Interviewer: What chemical problem does this site on the YegP family protein from Planctomycetaceae pose?

Designer: It mixes acidic and basic side chains with a small nonpolar patch of proline and alanine. A binder has to cover the patch while accommodating the charges around it. All the structures and effects here come from prediction and may not reflect real binding.

Interviewer: The target sequence is: MPAKFVLKKIKNGEVKFNLHAANGEIILSSESYKQKSSAKRGIASVQKNCENDSRYDRRENRSKKPYFVLRAANSKIIGQSEYYSTPAMMEKGIKAVMKAGSTTAVEDLT

The starting binder, a nanobody, is: EVQLVESGGGLVQAGGSLRLSCVASGITLSTYYGAWYRQPPGNERDWVATIYGGGTYYADSVKGRFTVSRDNAKNTLYLQMNSLEPEDTATYYCWDSSYRIWGQGTLVTVSS

Structure prediction before any mutation:
């Protein structure tokens, strides 16, 4: 299955996107947006930035579990990963976003 | 002034060994989470090895050949590289979780 972005509406009427790897796993999630057009611009930003390792900011949550955020050139966060059990799994997640993030496939479920 | 300084790079023949050091100044390195990355010429930066909590983790391409370690008394992160191959040629960077900063890198060139 090809990688794809999925646009969806959440309970408060806002829109978000998820990036799905070819195996169906969600590997990056956006914030919510008030308008679908803003979510689509977020998708374009992922496509533009996903292959540049310097755009990935590696972090830990309060439980010391690693995760990453993807940033645009202006440092705004475009998306966030799940929390991983190990840094090795997080690094695999980064590689998955690098591989999948330039996909033009978008499924609009809004 | 906070910075990480990598050293120990150089030219080595295939099959050889090098030990890289990453010394922090102006800060204390994390005792929990530090890592090494490398950027081969003309390519994006790749993850190499991590020391995290009580464990060490390695990219598949370096498992069994590279060892990451830390000396807290010397405020230093190490990467021992054995059985070097030409594809290990890269600039090596250390990264520290406490301040999420990168060093300027040390060049490793492995000749055949």
């Amino acid at each position: 299955m090809p990688a794809k972005f999925v646009l969806k509406k959440i309970k408060n009427g806002e829109v978000k996107f998820n990036l799905h790897a070819a195996n169906g796993e969600i590997i990056l999630s956006s914030e919510s947006y008030k308008q679908k057009s803003s979510a689509k611009r977020g998708i374009a930003s992922v496509q533009k930035n996903c292959e540049n390792d310097s755009r990935y900011d590696r972090r830990e949550n309060r439980s010391k579990k690693p995760y990453f955020v993807l940033r645009a050139a202006n440092s705004k966060i475009i998306g966030q990963s799940e929390y991983y059990s190990t840094p090795a799994m997080m690094e695999k997640g980064i590689k998955a976003v690098m591989k999948a993030g330039s996909t033009t496939a978008v499924e609009d479920l809004t | 002034e906070v910075q990480l300084v990598e050293s120990g790079g150089g030219l080595v023949q295939a099959g050889g060994s090098l030990r890289l050091s990453c010394v922090a100044s102006g800060i204390t390195l994390s005792t929990y989470y530090g890592a090494w990355y490398r950027q081969p010429p003309g390519n994006e930066r790749d993850w190499v090895a991590t020391i995290y909590g009580g464990g060490t983790y390695y990219a598949d391409s370096v498992k069994g050949r590279f060892t990451v370690s830390r000396d807290n008394a010397k405020n230093t992160l190490y990467l021992q590289m054995n059985s070097l191959e030409p594809e290990d040629t890269a600039t090596y960077y250390c990264w520290d979780s406490s301040y999420r900063i990168w060093g300027q890198g040390t060049l490793v060139t492995v000749s055949s």

Numbering runs sequentially along each chain. How do the two meet?

Designer: The binder's framework reaches target Asp53, Arg58, Ala88, Glu91 and Lys95. Its CDR1 and CDR2 loops lie against target residues including Glu60, Lys64 and Pro87, and CDR3 meets Asp57, Arg58 and Arg59. This design is our first baseline.

Interviewer: Take G53D with S97D. Binder Gly53 in CDR2 has no steady contact, and Ser97 in CDR3 grazes target Glu60. Good idea or bad for binding?

Designer: Bad; predicted binding drops sharply. The variant has no reliable placement on the target. Asp97 might repel Glu60, or the loop might need glycine's flexibility at 53.

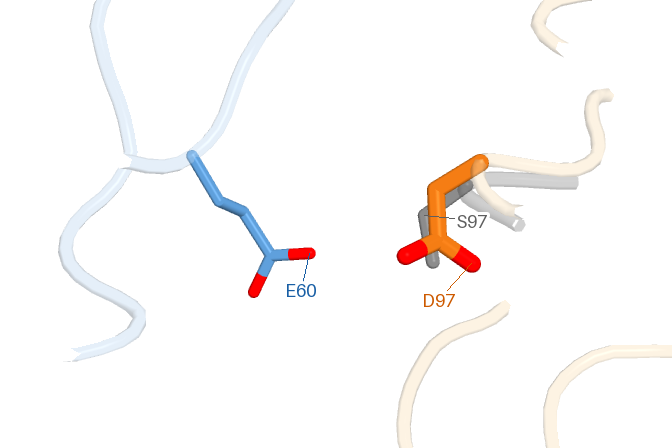
S97D near target Glu60, overlaid on the baseline pose, with the old side chain gray, the new one orange and the target blue. Throughout, dashed lines are the polar contacts of just the one model drawn; the text follows the consensus of the predictions, so the two can differ.

Interviewer: Binder Tyr32 in CDR1 rests on target Lys64. Tyr52 in CDR2 hydrogen-bonds to that lysine's backbone and lies against Pro66 and Pro87. Does it bind better with Y32H and Y52T?

Designer: No, much worse in the prediction. His32 only brushes Glu60 and Lys64, and Thr52 keeps just Pro87. Threonine is probably too short to reach the backbone, though both mutations give up contact.

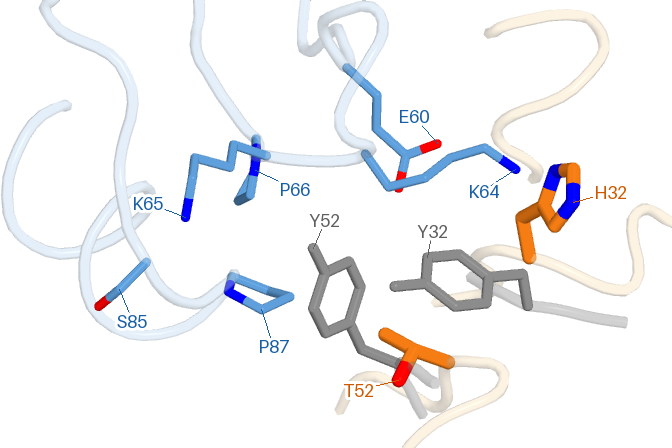
Y52T and Y32H with target Glu60, Lys64, Pro66 and Pro87.

Interviewer: Binder Tyr33 in CDR1 contacts target Glu60 and Pro87, while Tyr57 in CDR2 covers Thr86 and Ala88. Might Y33H with Y57Q bind more poorly?

Designer: Yes, far poorer binding is expected, with no dependable pose. Both replacements are smaller and more polar, which may leave the nonpolar patch poorly covered.

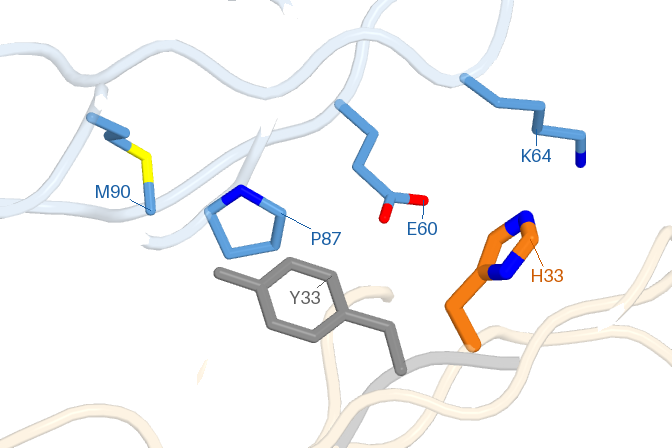
Y33H with target Glu60, Lys64, Pro87 and Met90.

Interviewer: T31S changes a CDR1 residue with no regular contact, and Y52R replaces the tyrosine on target Lys64 and the prolines. Can this variant out-bind the baseline?

Designer: No, it is predicted to fall far short, and its position is uncertain. I suspect Arg52, which trades a flat ring for a positive charge near target lysines, but the pair doesn't isolate it.

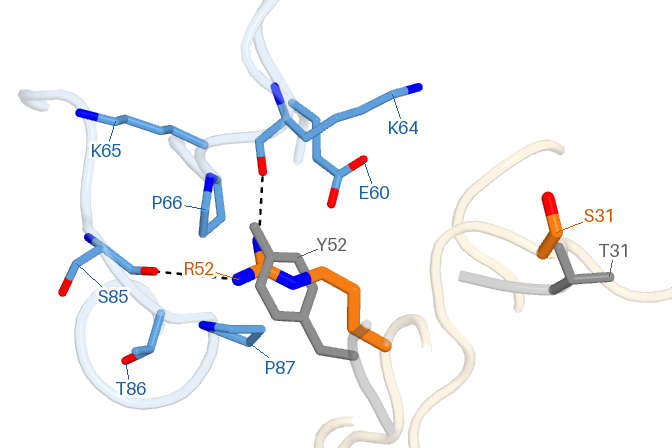
Y52R and T31S with target Glu60, Lys64, Lys65, Pro66 and Pro87.

Interviewer: Estimate the effect of Y33I with S97H, at the two binder residues beside target Glu60.

Designer: It likely impairs binding severely, and no clear pose emerges. Branched isoleucine may not span Glu60 and Pro87 as tyrosine does, and histidine may crowd position 97.

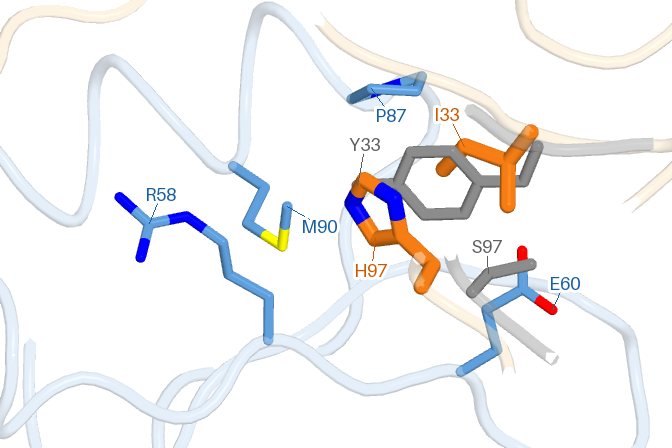
Y33I and S97H with target Arg58, Glu60, Pro87 and Met90.

Interviewer: How about Y33F with Y52R, changing both binder tyrosines that touch target Pro87? Good idea or bad?

Designer: Bad, with a steep predicted loss and no settled pose. Phe33 keeps the ring, and Arg52 has now appeared in two poor variants, so the arginine is the likelier cause.

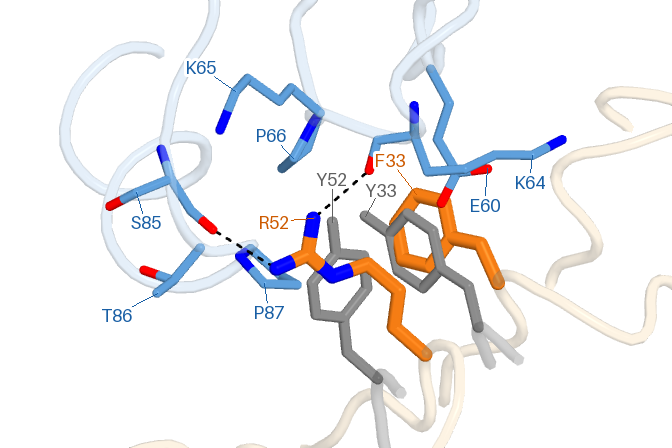
Y52R and Y33F with target Glu60, Lys64, Pro66 and Pro87.

Interviewer: Is binding better with Y32L and Y33F, where the CDR1 tyrosines touch target Lys64, Glu60 and Pro87?

Designer: No, it is modelled as far worse, without a trustworthy pose. Both mutations remove a hydroxyl, and Leu32 loses the ring too. This charged edge may prefer partly polar aromatics.

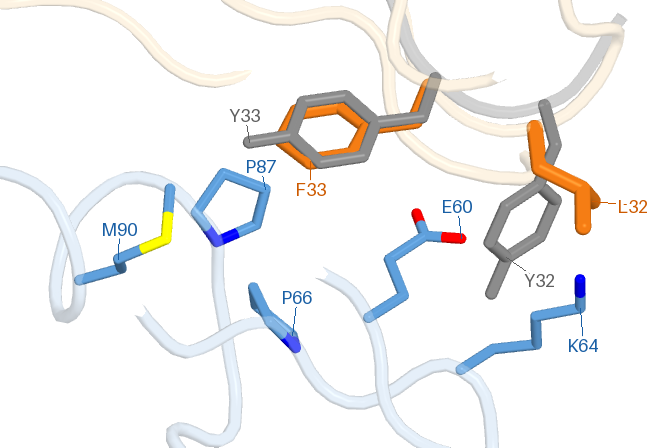
Y33F and Y32L with target Glu60, Lys64, Pro66 and Pro87.

Interviewer: Binder Arg100 in CDR3 forms a salt bridge with target Asp57 and leans on Arg59 despite their like charges. Might R100G, with Y32L at the Lys64 contact, bind more poorly?

Designer: Yes, much poorer binding is expected, and the placement is unclear. Glycine removes any repulsion from Arg59, but also the salt bridge and packing. Leu32 could contribute too.

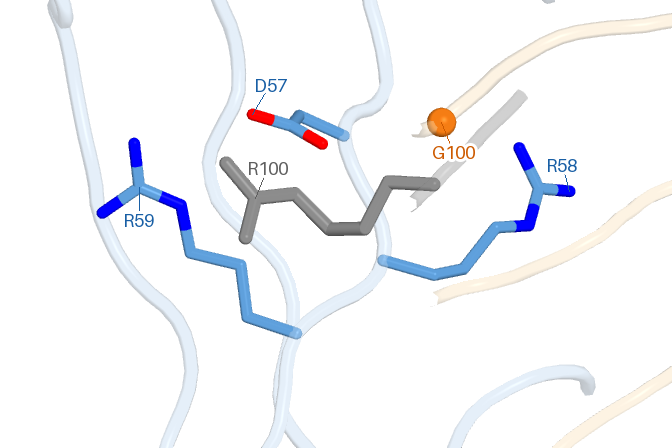
R100G with target Asp57, Arg58 and Arg59.

Interviewer: Can Y57F with S97G out-bind the baseline? Binder Tyr57 sits on target Thr86 and Ala88, and Ser97 just reaches Glu60.

Designer: Yes, it can, according to the prediction, and it becomes the baseline. Phe57 keeps both contacts and adds Pro87, while Gly97 has no steady partner. Binder Tyr52 gains a hydrogen bond and packing with Glu60, and Tyr33 loses Pro87. A nonpolar ring may suit the patch, or dropping the serine may free Glu60; I can't separate the two.

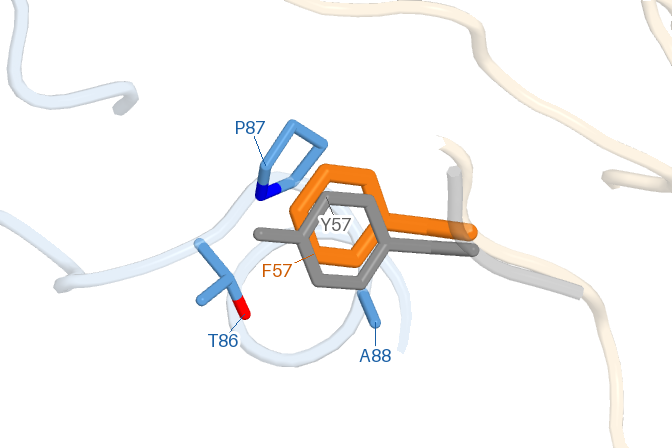
Y57F with target Thr86, Pro87 and Ala88.

Interviewer: Neither binder Gly34 in CDR1 nor Tyr99 in CDR3 holds a steady target contact. What is your estimate for G34P with Y99H?

Designer: It likely impairs binding greatly, leaving no convincing pose. The contacts don't explain that. Proline restricts the backbone and might displace neighbouring Tyr33.

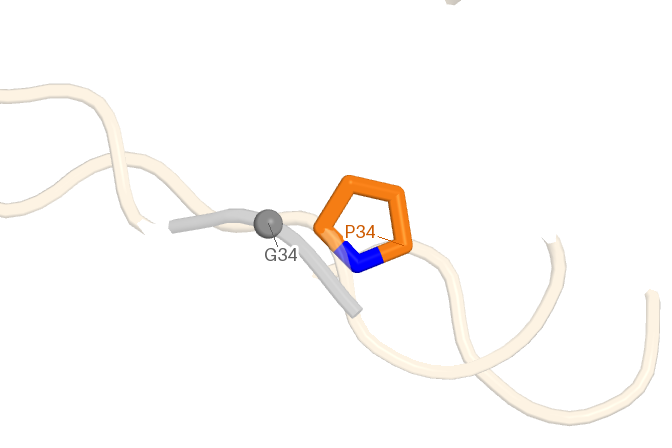
G34P, with no target residue close enough to be drawn.

Interviewer: In CDR2, binder Thr50 touches target Pro87, and Gly55 has no lasting contact. T50I with G55S: good idea or bad?

Designer: Good; predicted affinity rises, and both mutations carry forward into the baseline. Ile50 stays on Pro87, and Ser55 finds no steady partner. Binder Tyr33 regains Pro87 as Phe57 lets go of it. Swapping a hydroxyl for hydrocarbon plausibly suits the proline ring, although Ser55 could help indirectly.

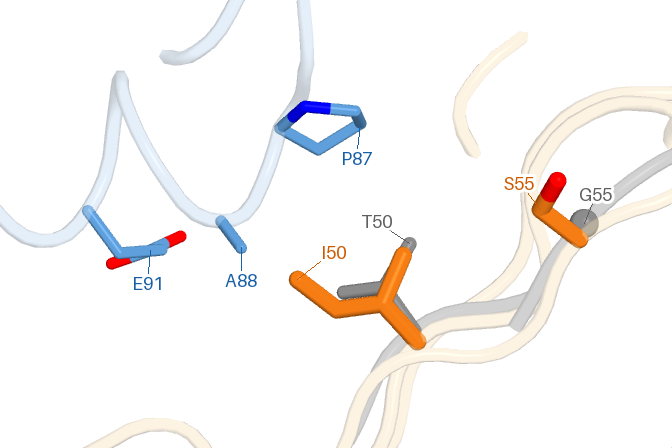
T50I and G55S with target Pro87, Ala88 and Glu91.

Interviewer: Does it bind better with I50D and F57L? Binder Ile50 rests on target Pro87, and Phe57 on Thr86 and Ala88.

Designer: No, far worse is the prediction, with no firm pose. Aspartate would put a charge against the proline and near target Glu91, while leucine offers less flat surface than a ring.

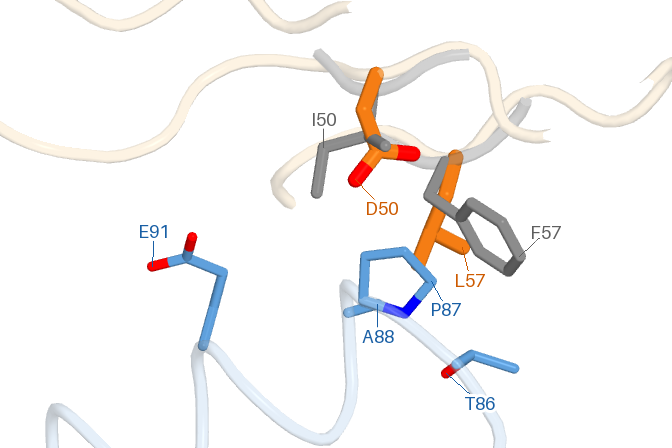
I50D and F57L overlaid on the baseline pose, with target Thr86, Pro87, Ala88 and Glu91.

Interviewer: Might I50D with R100Y bind more poorly? These change the residue on target Pro87 and the salt bridge partner of Asp57.

Designer: Yes, a large loss is expected, and the binder has no reliable position. Tyrosine cannot form that salt bridge, and Asp50 may be costly by itself.

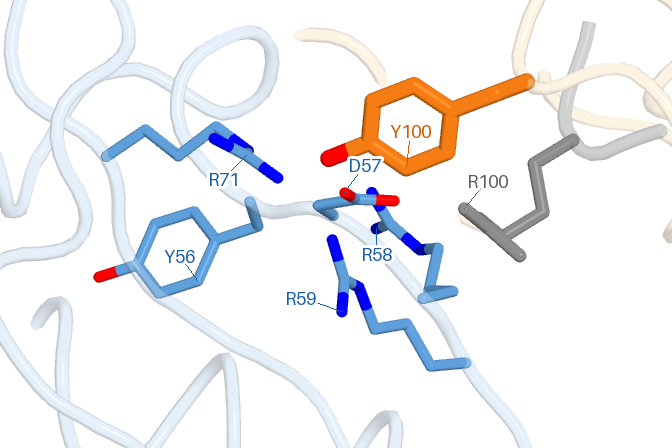
R100Y overlaid on the baseline pose, with target Asp57, Arg58 and Arg59.

Interviewer: Can I50D with R100W, at those same Pro87 and Asp57 contacts, beat the baseline?

Designer: No, computed binding falls far short, again without a clear pose. Tryptophan adds surface but no charge. Since Asp50 is present too, this says little about tryptophan alone.

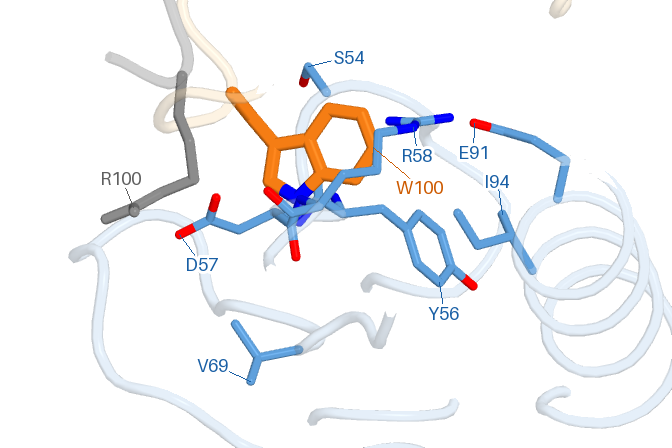
R100W overlaid on the baseline pose, with target residues including Asp57, Arg58 and Glu91.

Interviewer: Estimate Y32F with R100Y. Binder Tyr32 lies on target Lys64, and Arg100 meets Asp57 and Arg59.

Designer: It likely impairs binding heavily. Phe32 touches Glu60 and Lys64, while Tyr100 lies against Asp57 with no salt bridge. Binder Tyr33 shifts from Glu60 and Pro87 to Arg58, Phe57 picks up Pro87, and framework Glu44 loses its hydrogen bond to the target's Asp53 backbone. The new packing apparently can't repay those losses, though either mutation could drive the shift.

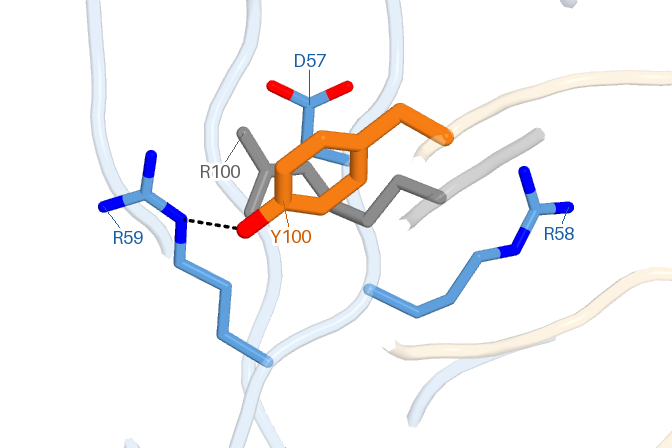
R100Y with target Asp57, Arg58 and Arg59, the baseline binder overlaid on the variant's pose.

Interviewer: Binder Tyr33 spans target Glu60 and Pro87, and Phe57 covers Thr86 and Ala88. Is Y33K with F57L a good idea or bad?

Designer: Bad; modelled binding drops steeply, and the pose is unresolved. Lysine could in principle pair with Glu60, but losing two rings around the patch probably outweighs that.

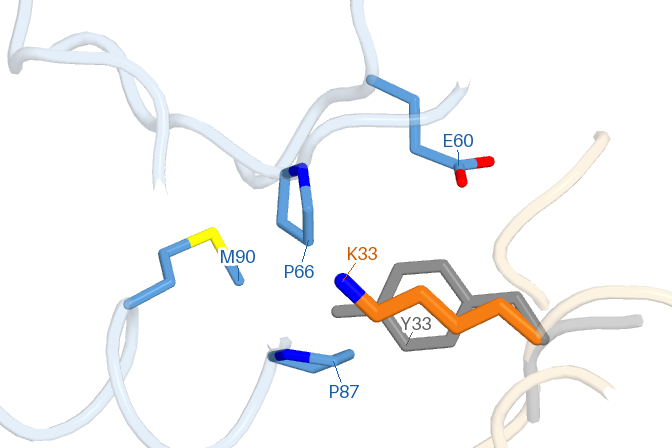
Y33K overlaid on the baseline pose, with target Glu60, Pro66, Pro87 and Met90.

Interviewer: Binder Tyr52 now hydrogen-bonds to target Glu60 and the Lys64 backbone while resting on both prolines. Does Y52S, with F57L over Thr86 and Ala88, bind better?

Designer: No, it is expected to bind much worse, with no dependable placement. Serine keeps a hydroxyl but presumably lacks the reach and surface, like threonine earlier. Leu57 may share the blame.

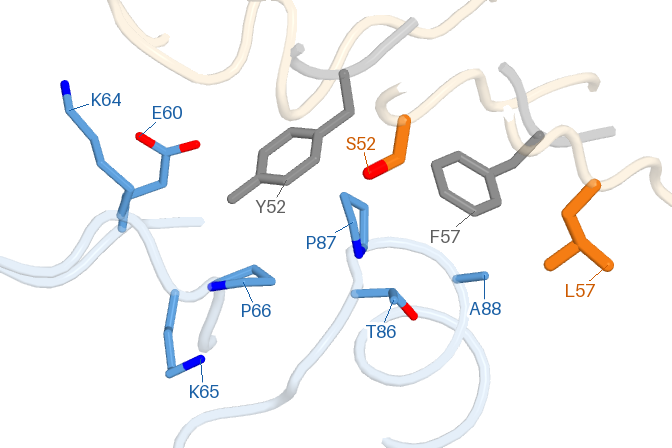
Y52S and F57L with target Glu60, Lys64, Pro66, Thr86, Pro87 and Ala88.

Interviewer: Might Y32F with I50K, at the contacts with target Lys64 and Pro87, bind more poorly?

Designer: Yes, far poorer binding is predicted, and the pose is uncertain. Target Glu91 is nearby, yet lysine rescues nothing. Position 50 may dislike either charge, although Phe32 also appears only in poor variants.

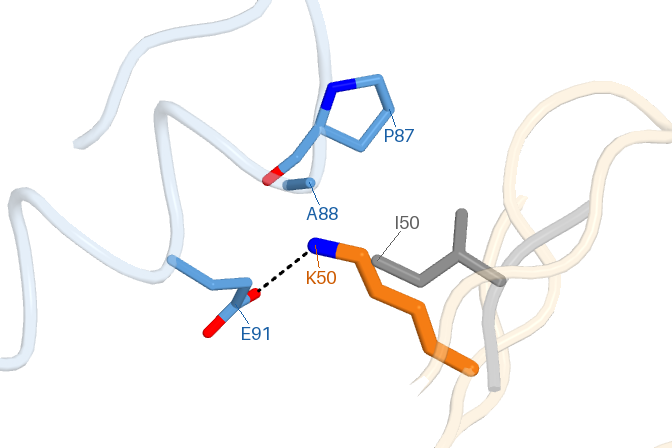
I50K with target Pro87, Ala88 and Glu91.

Interviewer: Which design comes out best overall?

Designer: The one carrying T50I, G55S, Y57F and S97G. It is predicted to bind far better than the start, with a confidently modelled interface.

Its sequence is: EVQLVESGGGLVQAGGSLRLSCVASGITLSTYYGAWYRQPPGNERDWVAIIYGGSTFYADSVKGRFTVSRDNAKNTLYLQMNSLEPEDTATYYCWDGSYRIWGQGTLVTVSS

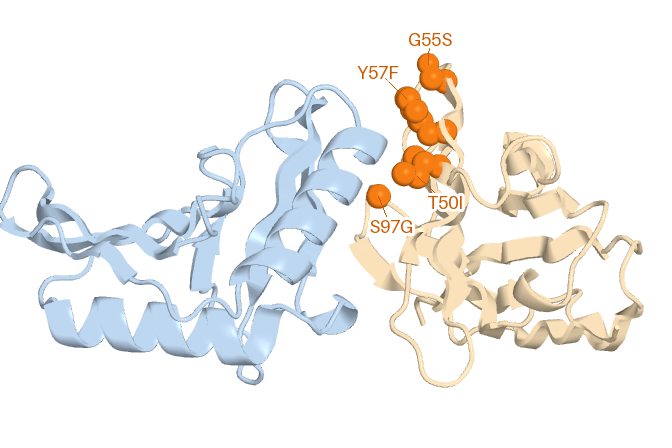
The final complex, with the target pale blue, the binder pale orange and side chains that differ from the start as orange spheres.

Interviewer: So what does this target want from a binder?

Designer: The predictions favor nonpolar cover for target Thr86, Pro87 and Ala88, supplied by binder Ile50 and Phe57. At the patch's charged edge they favor tyrosines: Tyr32 on Lys64, Tyr33 across Glu60 and Pro87, and Tyr52 on the prolines, hydrogen-bonding to Glu60 and the Lys64 backbone. They also favor keeping Arg100 paired with target Asp57, and a small residue at 97.

Further contacts come from positions these variants leave alone. Binder Tyr37 hydrogen-bonds to target Arg58 and Glu91, Trp47 lies on Ala88 and Glu91, and Trp95 on Arg58. Binder Glu44 and Arg45 hold target Asp53, and Asp46 pairs with Lys95.

Because the mutations come in pairs, each individual preference is an inference. With that caution, the predictions argue against a charge at 50, proline at 34, losing the ring at 57, and replacing Arg100 or the tyrosines at 32, 33 and 52.